# Antibody recognition of a tetratricopeptide repeat protein

The target was a tetratricopeptide repeat protein from fabids, possibly a single domain of it.

Target sequence: MLFQVDLLLGKAYSDWGHINDAVSVYDRLISSHPDDFRGYLAKGIILKENGKVGDAERMFIQARFFAPENAKALVDRFARQ

Starting antibody Fv, numbered sequentially along each chain: VH: QVQLVQSGAEVKKPGSSVKVSCKASGGTISESAVSWVRQAPGQGLEWMGWIIPIKEVENYAQKFQGRVIITADESSNTAYMELNSLKSEDTAVYYCAKPLDDNWYILIFFGDIALHIWGQGTMVTVSS VL: DIVLTQTPLSLPVSLGDQASISCRSSQSLLDSDGNTYLHWYLQKPGQSPKLLIYKVSNRASGVPDRFSGSGSGTDFTLKISRVEAEDLGVYFCSQTLQFFPITFGAGTKLELK

In silico complex, binder last:
């Protein structure tokens, strides 16, 4: 499945209040692209928006680890919000 | 159809600052990205940075880091670029530009930020 | 930063000619999302740049089908099948690979012989 499609789908589930479905989509995305930081960052964002701060923090740590240097500031920006 | 209208030409002295405005009509800039690109006379295009207003997320070219401030006012549907400590080599036409996509979630993760819509440009002349 | 090298820098033509402009990137512009983030702009004298082609081969709205883009990875080409007077100006390639600063090629001036 296309990377952008999965990111949008997970966000749409989260916006509709279907957090478990959103997490499932992002877990599939992460499994398919385990070294791409964007899956971890996207999951962290929706977890934080839904009040799961501890789970979000774990995702932001993973996102930062995989992020290229020029993307670490973006991850840090969302972790602090 | 979205249109971007920029503030008028400016003549500045070295060491001063300039702030150029970019007002959108026919659509909102809130969930999109607004880039600033400049062009010195007879030269090519140079990207300065962008902002996604609704998330207040900016990204600056390294050359301008510390001198450029890009902001937006969602209530007036206007983006701004401020360039400080002006030098004669900052003499250029400054453009704002944006993609068609209004999905900030896509724009922060992907390079779907090709500049479909451009302002008319603002000439900034820096001379002593 | 990703460097884009355009050739030629000046391209003299007669109206009706085919024109071909090359853009080479210092690294692949293919993202793991499957898209390649290479674009082409035309700037006519005294005007703002105008997007012609985005993501290698997609024509922007209102752009005639005599413009076509091709390429992959690091090597890209813009072609004009039959040059018209309104096509004269400076062509820039640009890349928007995410998490890199946006960069432009130096430009190719398409001009009459």
């Amino acid at each position: 499945m296309l990377f952008q499609v999965d990111l949008l789908l997970g966000k749409a589930y989260s916006d509709w209040g279907h957090i478990n479905d959103a997490v499932s989509v992002y877990d599939r995305l992460i499994s398919s692209h385990p070294d791409d930081f964007r899956g971890y960052l996207a999951k962290g964002i929706i977890l934080k928006e839904n009040g799961k701060v501890g789970d979000a923090e774990r995702m932001f740590i993973q996102a930062r680890f995989f992020a290229p240097e020029n993307a670490k500031a973006l991850v840090d920006r969302f972790a602090r919000q | 159809q979205v249109q971007l209208v920029q503030s008028g030409a400016e003549v500045k002295k070295p060491g001063s600052s300039v702030k150029v405005s970019c007002k959108a009509s026919g659509g909102t800039i809130s969930e999109s990205a607004v880039s600033w690109v400049r062009q010195a006379p007879g030269q090519g295009l140079e990207w300065m940075g962008w902002i996604i207003p609704i998330k207040e997320v900016e990204n600056y070219a390294q050359k301008f880091q510390g001198r450029v401030i890009i902001t937006a006012d969602e209530s007036s549907n206007t983006a701004y670029m401020e360039l400080n400590s002006l030098k004669s080599e900052d003499t250029a036409v400054y453009y704002c530009a944006k993609p068609l996509d209004d999905n900030w979630y896509i724009l922060i993760f992907f390079g779907d930020i090709a500049l479909h819509i451009w302002g008319q440009g603002t000439m900034v002349t820096v001379s002593s | 930063d990703i460097v884009l090298t355009q050739t030629p820098l000046s391209l003299p033509v007669s109206l009706g000619d085919q024109a071909s402009i090359s853009c080479r990137s210092s690294q692949s512009l293919l993202d793991s999302d499957g898209n390649t983030y290479l674009h082409w702009y035309l700037q006519k004298p005294g005007q703002s740049p105008k997007l012609l082609i985005y993501k290698v081969s997609n024509r922007a709205s209102g752009v005639p089908d005599r413009f076509s883009g091709s390429g992959s990875g690091t090597d890209f080409t813009l072609k004009i099948s039959r040059v018209e007077a309104e096509d004269l100006g400076v062509y820039f390639c640009s890349q928007t690979l995410q998490f890199f600063p946006i960069t432009f090629g130096a430009g190719t001036k398409l001009e009459l012989k």

All structures and binding effects described here were predicted by computation, and none was measured in an experiment.

## 1. Heavy-chain Asp112 to Gln

Heavy-chain Asp112, in CDR-H3, hydrogen-bonded to target Gln4. The Gln mutant was a poorer predicted binder than the starting design, which remained the current lead. Gln made no lasting contact, and light-chain Asp33 and Tyr37 also lost their bonds to Gln4, suggesting that these polar contacts were linked.

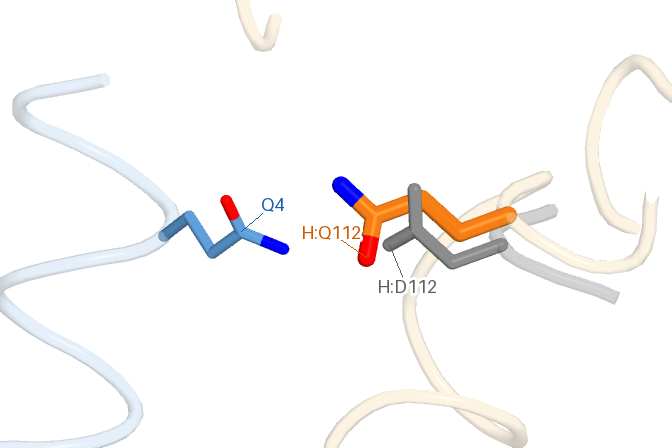
Heavy-chain Asp112 (gray) to Gln (orange), with target Gln4 (blue). Dashes in these pictures mark polar contacts in a single prediction; the description keeps to bonds found in a majority of the models.

## 2. Heavy-chain Lys55 to Leu and Phe110 to Asn

Heavy-chain Lys55 grazed target Phe78 and Gln81, while Phe110 lay against target Phe3, Gln4, Leu7 and Arg38. Together the mutations gave a poorer predicted binder. Leu55 met target Phe78 and bonded through its backbone to Arg77, but Asn110 reached only Gln4. Lost aromatic packing was a plausible cause, although neither mutation was tested alone.

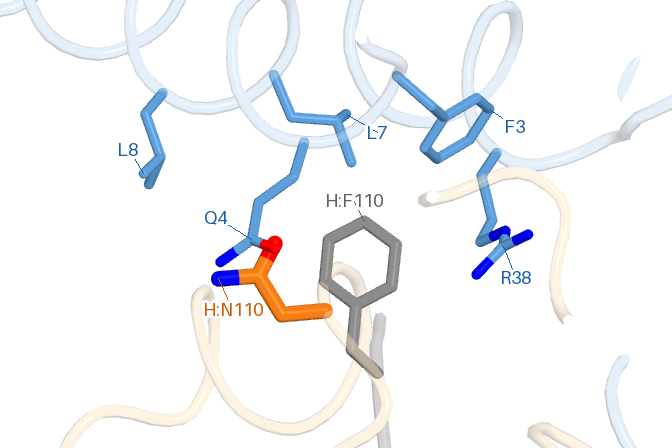
Heavy-chain Phe110 to Asn, with target Phe3, Gln4, Leu7, Leu8 and Arg38.

## 3. Light-chain Ser32 to Arg

Light-chain Ser32 hydrogen-bonded to target Asp36 and Arg38. Predicted binding was about the same with Arg, and the current lead stood. Arg formed salt bridges with target Asp35 and Asp36 and touched Phe3 and His33. Losses elsewhere, including some CDR-H3 packing, may have offset these gains.

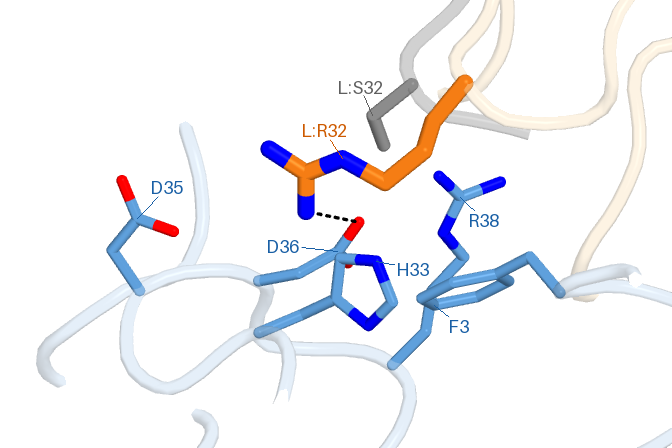
Light-chain Ser32 to Arg, with target Phe3, His33, Asp35, Asp36 and Arg38.

## 4. Heavy-chain Phe109 to Ala

Heavy-chain Phe109 nestled among target Leu7, Arg38, Leu41 and Ala42, its backbone hydrogen-bonded to Arg38. Ala made a far poorer predicted binder. The backbone bond survived, but the packing shrank to Leu7 alone. A methyl group was probably too small to fill this largely hydrophobic site.

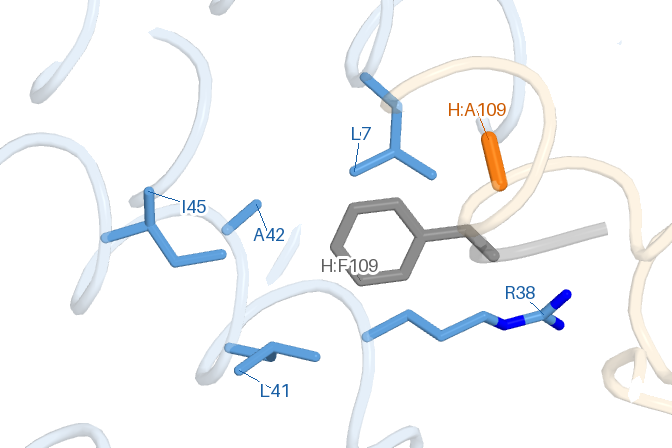
Heavy-chain Phe109 to Ala, with target Leu7, Arg38, Leu41, Ala42 and Ile45.

## 5. Heavy-chain Asp112 to Gly

This mutation removed the heavy-chain side chain that bonded to target Gln4. The result was a poorer predicted binder. Gly had no stable contact, and nearby heavy-chain Phe110 traded target Phe3 and Arg38 for Leu8. Taken with the Gln mutant, this suggested that Asp helped to position its neighbors.

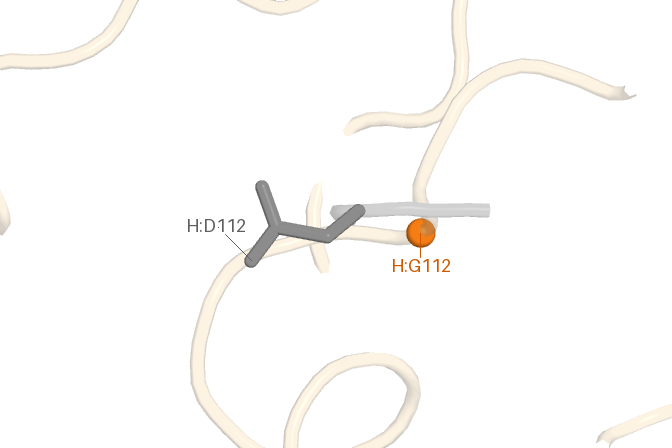
Heavy-chain Asp112 to Gly, with the old binder overlaid on the new pose and no target residue near enough to draw.

## 6. Heavy-chain Tyr105 to Arg

Heavy-chain Tyr105 rested against target Leu7 and Lys11 and hydrogen-bonded to Tyr26. With Arg, the antibody was a poorer predicted binder. Arg reached target Glu49 for a salt bridge but brought its positive charge close to Lys11. That repulsion and the missing ring likely outweighed the new pairing.

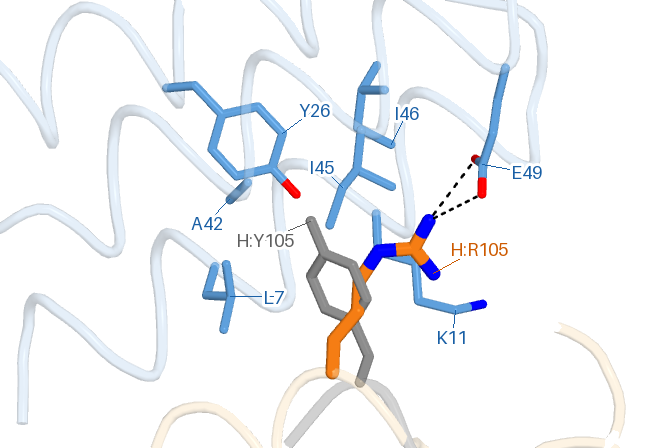
Heavy-chain Tyr105 to Arg, with target Leu7, Lys11, Tyr26 and Glu49.

## 7. Heavy-chain Glu58 to Asp and Phe109 to Arg

Heavy-chain Glu58 only brushed target Arg77, whereas Phe109 occupied the site lined by target Leu7, Arg38, Leu41 and Ala42. This mutant was a far poorer predicted binder. It could not be placed reliably on the target, so its contacts were unknown. A positive charge in a hydrophobic site beside Arg38 was the likelier problem, though the mutations were not separated.

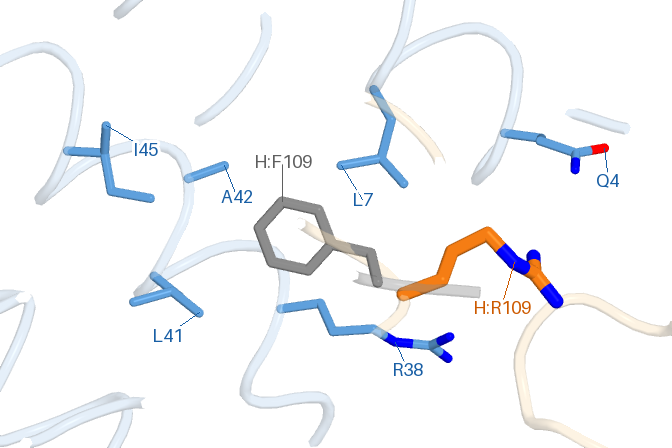
Heavy-chain Phe109 to Arg, with target Leu7, Arg38, Leu41 and Ala42.

## 8. Heavy-chain Phe110 to Gln and light-chain Asp33 to Ile

Heavy-chain Phe110 covered target Phe3, Gln4, Leu7 and Arg38, and light-chain Asp33 touched Phe3 and bonded to Gln4. A poorer predicted binder resulted. Gln110 contacted only Gln4, adding a hydrogen bond, while Ile33 kept only Phe3. Heavy-chain Asp112 and light-chain Tyr37 also released Gln4. Either the lost ring or the disrupted bonds could have been responsible.

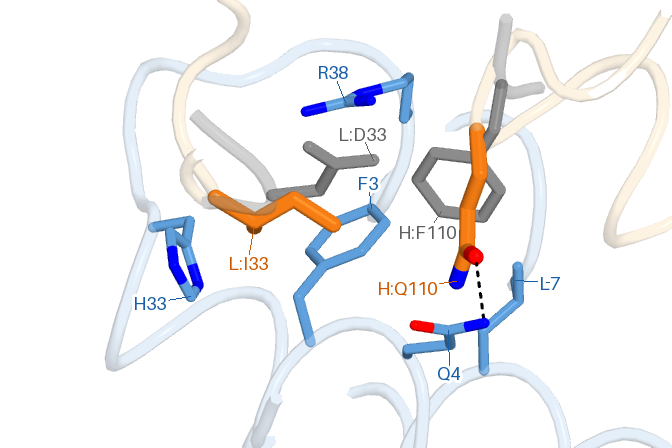
Heavy-chain Phe110 to Gln and light-chain Asp33 to Ile, with target Phe3, Gln4, Leu7 and Arg38.

## 9. Heavy-chain Tyr105 to Glu

An acid replaced the heavy-chain ring that contacted target Leu7, Lys11 and Tyr26. The mutant was a poorer predicted binder. Glu still lay against Leu7 and Lys11, but it lost the Tyr26 bond and formed no salt bridge with the lysine. The site seemed to prefer nonpolar surface to either charge.

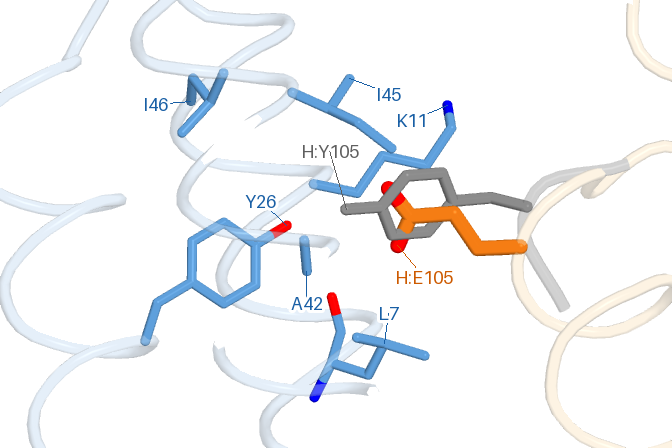
Heavy-chain Tyr105 to Glu, with target Leu7, Lys11 and Tyr26.

## 10. Heavy-chain Trp104 to Val

Heavy-chain Trp104 spanned target Lys11 and Phe78. Shrinking it to Val produced a poorer predicted binder. Val reached only Phe78, and heavy-chain Tyr105, Ile106 and Ile108 each lost packing, although CDR-H2 gained contacts. The broad indole may have helped seat CDR-H3 between the target helices.

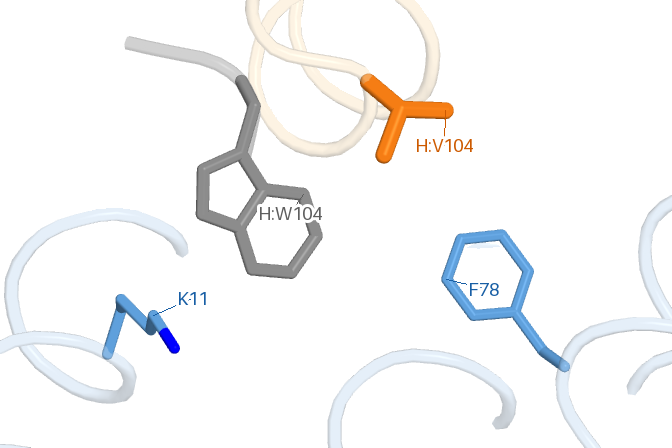
Heavy-chain Trp104 to Val, with target Lys11 and Phe78.

## 11. Heavy-chain Tyr105 to Asp

Heavy-chain Tyr105, the partner of target Leu7, Lys11 and Tyr26, next became Asp. This was a far poorer predicted binder than the current lead. Only the Lys11 contact remained at that position. Being shorter than Glu, Asp probably paid a similar price for shielding its charge from water while offering less packing.

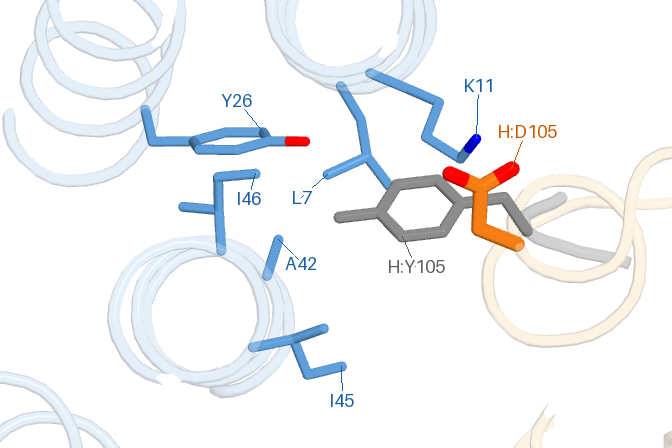
Heavy-chain Tyr105 to Asp, with target Leu7, Lys11 and Tyr26.

## 12. Light-chain Phe99 to Gln

Light-chain Phe99, in CDR-L3, lay against target Phe37, Arg38, Ala71 and Leu74, with a backbone hydrogen bond to Asn70. The mutant was a comparable predicted binder and was not kept. Gln gave up those contacts and touched only target Pro68. The contacts did not explain why this cost so little.

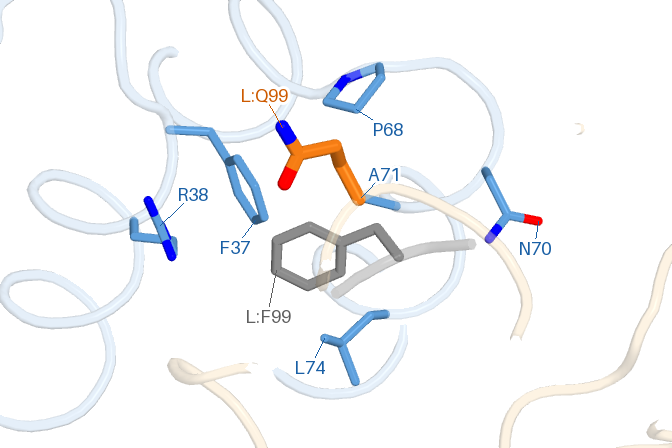
Light-chain Phe99 to Gln, with target Phe37, Arg38, Pro68, Asn70, Ala71 and Leu74.

## 13. Light-chain Ser32 to Gly and Tyr37 to Phe

In CDR-L1, Ser32 hydrogen-bonded to target Asp36 and Arg38, and Tyr37 to target Gln4. Removing both hydroxyls gave a better predicted binder, which became the current lead.

Neither new residue held a steady contact. Instead, heavy-chain Trp50 met target Leu74, Val57 met target Phe78, and Lys55 formed a salt bridge with target Glu49, while some CDR-H3 contacts lapsed. The antibody may have settled differently, but similar gains had appeared in poorer mutants, so they were an incomplete explanation. Neither mutation could be credited alone.

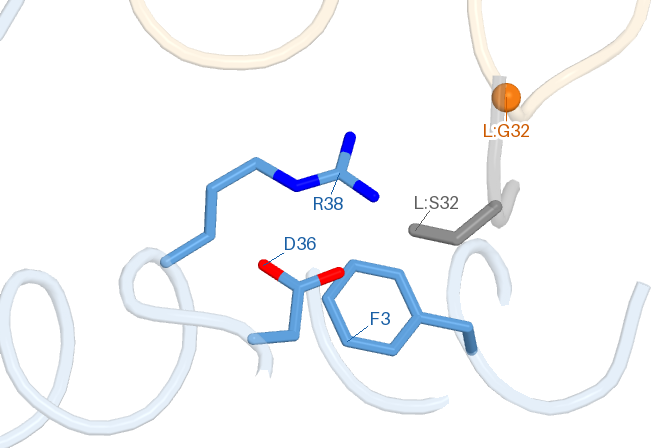
Light-chain Ser32 to Gly, with target Phe3, Asp36 and Arg38.

## 14. Heavy-chain Phe109 to Tyr

In the current lead, heavy-chain Phe109 touched target Leu7, Arg38, Leu41, Ala42 and Ile45. Adding a hydroxyl made a far poorer predicted binder. Tyr packed against only Leu7 and Ala42, with a backbone bond to Arg38, and heavy-chain Tyr105 lost hold of target Leu7 and Tyr26. The site apparently could not accommodate a longer ring system with a polar tip.

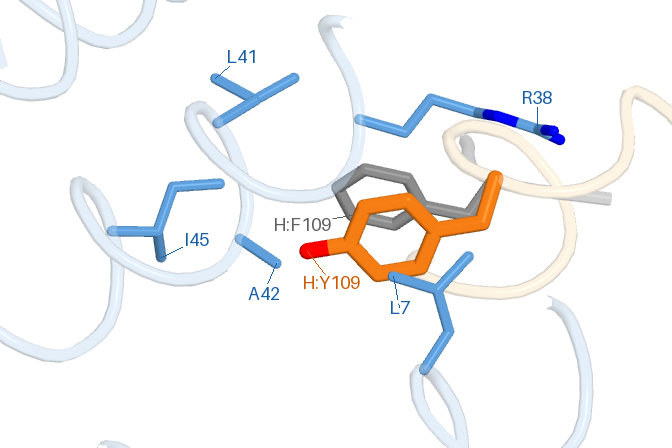
Heavy-chain Phe109 to Tyr, with target Leu7, Arg38, Leu41, Ala42 and Ile45.

## 15. Heavy-chain Val57 to Gly and light-chain Phe99 to Leu

Heavy-chain Val57 rested on target Arg77, Phe78 and Gln81, while light-chain Phe99 contacted target Phe37, Arg38, Asn70, Ala71 and Leu74. The double mutant was a far poorer predicted binder, with no dependable modelled complex. Trimming both nonpolar patches may have removed too much support. The earlier tolerance of Gln99 pointed toward Val57, but that came from a different lead and did not settle the cause.

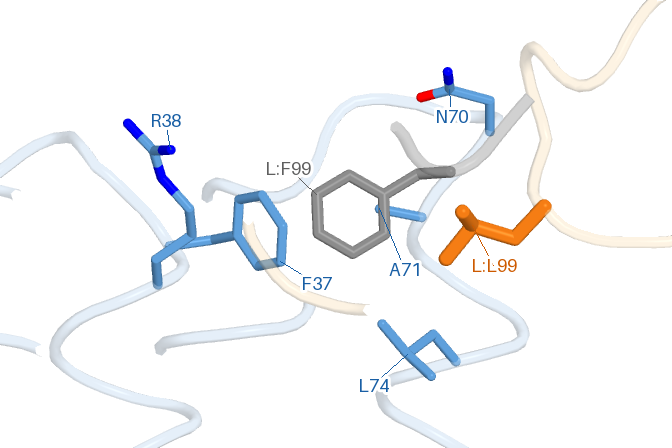
Light-chain Phe99 to Leu, with target Phe37, Arg38, Asn70, Ala71 and Leu74.

## 16. Heavy-chain Ile113 to Phe

Heavy-chain Ile113, in CDR-H3, had no persistent contact with the target. The Phe mutant was a better predicted binder and took over as the current lead. Phe made no steady contact either, but heavy-chain Ile108 regained its packing against target Phe78. The effect was probably indirect, perhaps through support of the loop's shape.

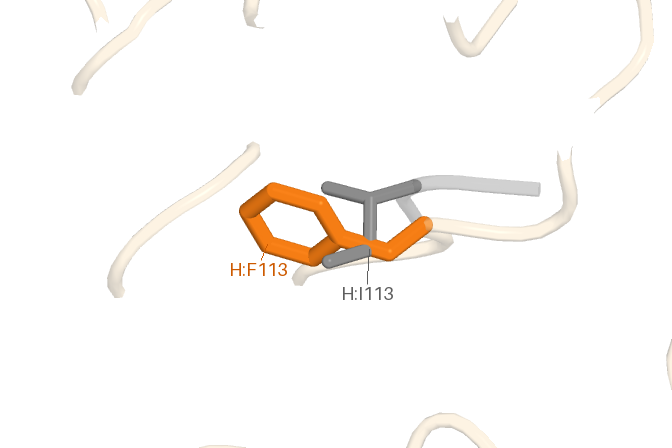
Heavy-chain Ile113 to Phe, with no target residue near enough to draw.

## 17. Heavy-chain Tyr105 to Phe

Heavy-chain Tyr105 lay against target Leu7 and Lys11 and hydrogen-bonded to Tyr26 and the Leu7 backbone. Phe yielded a better predicted binder and was carried forward. The hydrogen bonds disappeared, but the ring added target Leu8 and Ala42 to its packing, and heavy-chain Trp104 picked up target Phe78. The hydroxyl's bonds had probably not repaid the cost of holding it in nonpolar surroundings.

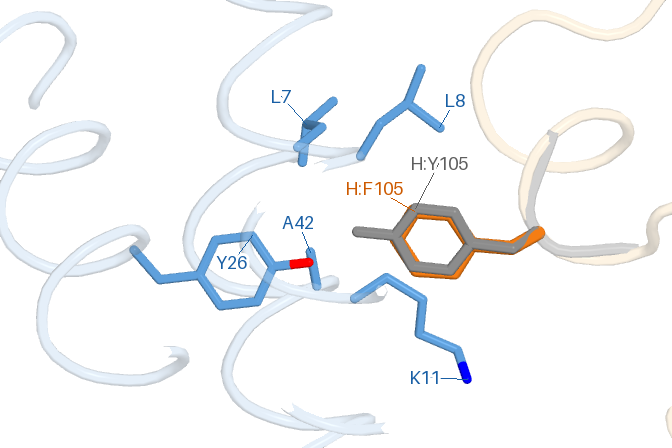
Heavy-chain Tyr105 to Phe, with target Leu7, Leu8, Lys11, Tyr26 and Ala42.

## 18. Heavy-chain Phe105 to Asp

Heavy-chain Phe105 sat among target Leu7, Leu8, Lys11 and Ala42. With Asp in its place, the antibody was a far poorer predicted binder, so Phe stayed. Asp again touched only Lys11, consistent with a site that needed hydrophobic bulk despite the nearby positive charge.

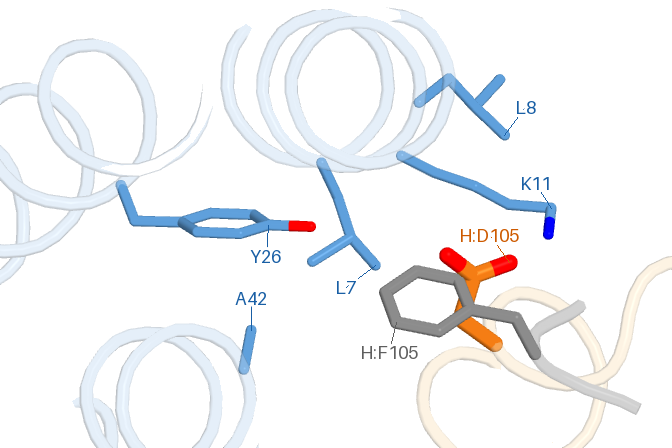
Heavy-chain Phe105 to Asp, with target Leu7, Leu8, Lys11, Tyr26 and Ala42.

## The final design and what the predictions favored

The best design was mutant 17, carrying light-chain Ser32 to Gly and Tyr37 to Phe with heavy-chain Ile113 to Phe and Tyr105 to Phe. It was a far better predicted binder than the starting antibody, and its interface was modelled with confidence.

Final sequence: VH: QVQLVQSGAEVKKPGSSVKVSCKASGGTISESAVSWVRQAPGQGLEWMGWIIPIKEVENYAQKFQGRVIITADESSNTAYMELNSLKSEDTAVYYCAKPLDDNWFILIFFGDFALHIWGQGTMVTVSS VL: DIVLTQTPLSLPVSLGDQASISCRSSQSLLDGDGNTFLHWYLQKPGQSPKLLIYKVSNRASGVPDRFSGSGSGTDFTLKISRVEAEDLGVYFCSQTLQFFPITFGAGTKLELK

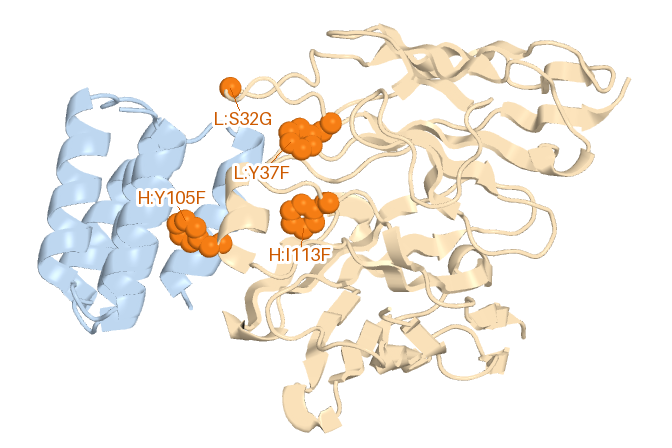
The whole final complex, with the target pale blue, the binder pale orange and side chains that differ from the start as orange spheres.

The predictions favored an aromatic CDR-H3 laid against the target's helices. Heavy-chain position 109 needed Phe among target Leu7, Arg38, Leu41, Ala42 and Ile45, where both Ala and Tyr were very costly. Heavy-chain position 105 also did best with Phe, followed by Tyr, while Arg, Glu and especially Asp fared worse. A large ring was preferred at heavy-chain 104, and probably at 110, although that position changed only in double mutants.

Around this core, CDR-H2 engaged target Glu49, Leu74, Arg77, Phe78 and Gln81, and light-chain Phe99 covered a neighboring patch, though it had tolerated Gln. The predictions also favored Phe at heavy-chain 113 and the light-chain pair Gly32 and Phe37, none of which held the target directly, and Asp over Gln or Gly at heavy-chain 112. They argued against shrinking the central rings, putting charges in their place, or sacrificing nonpolar fit for an extra hydrogen bond or salt bridge.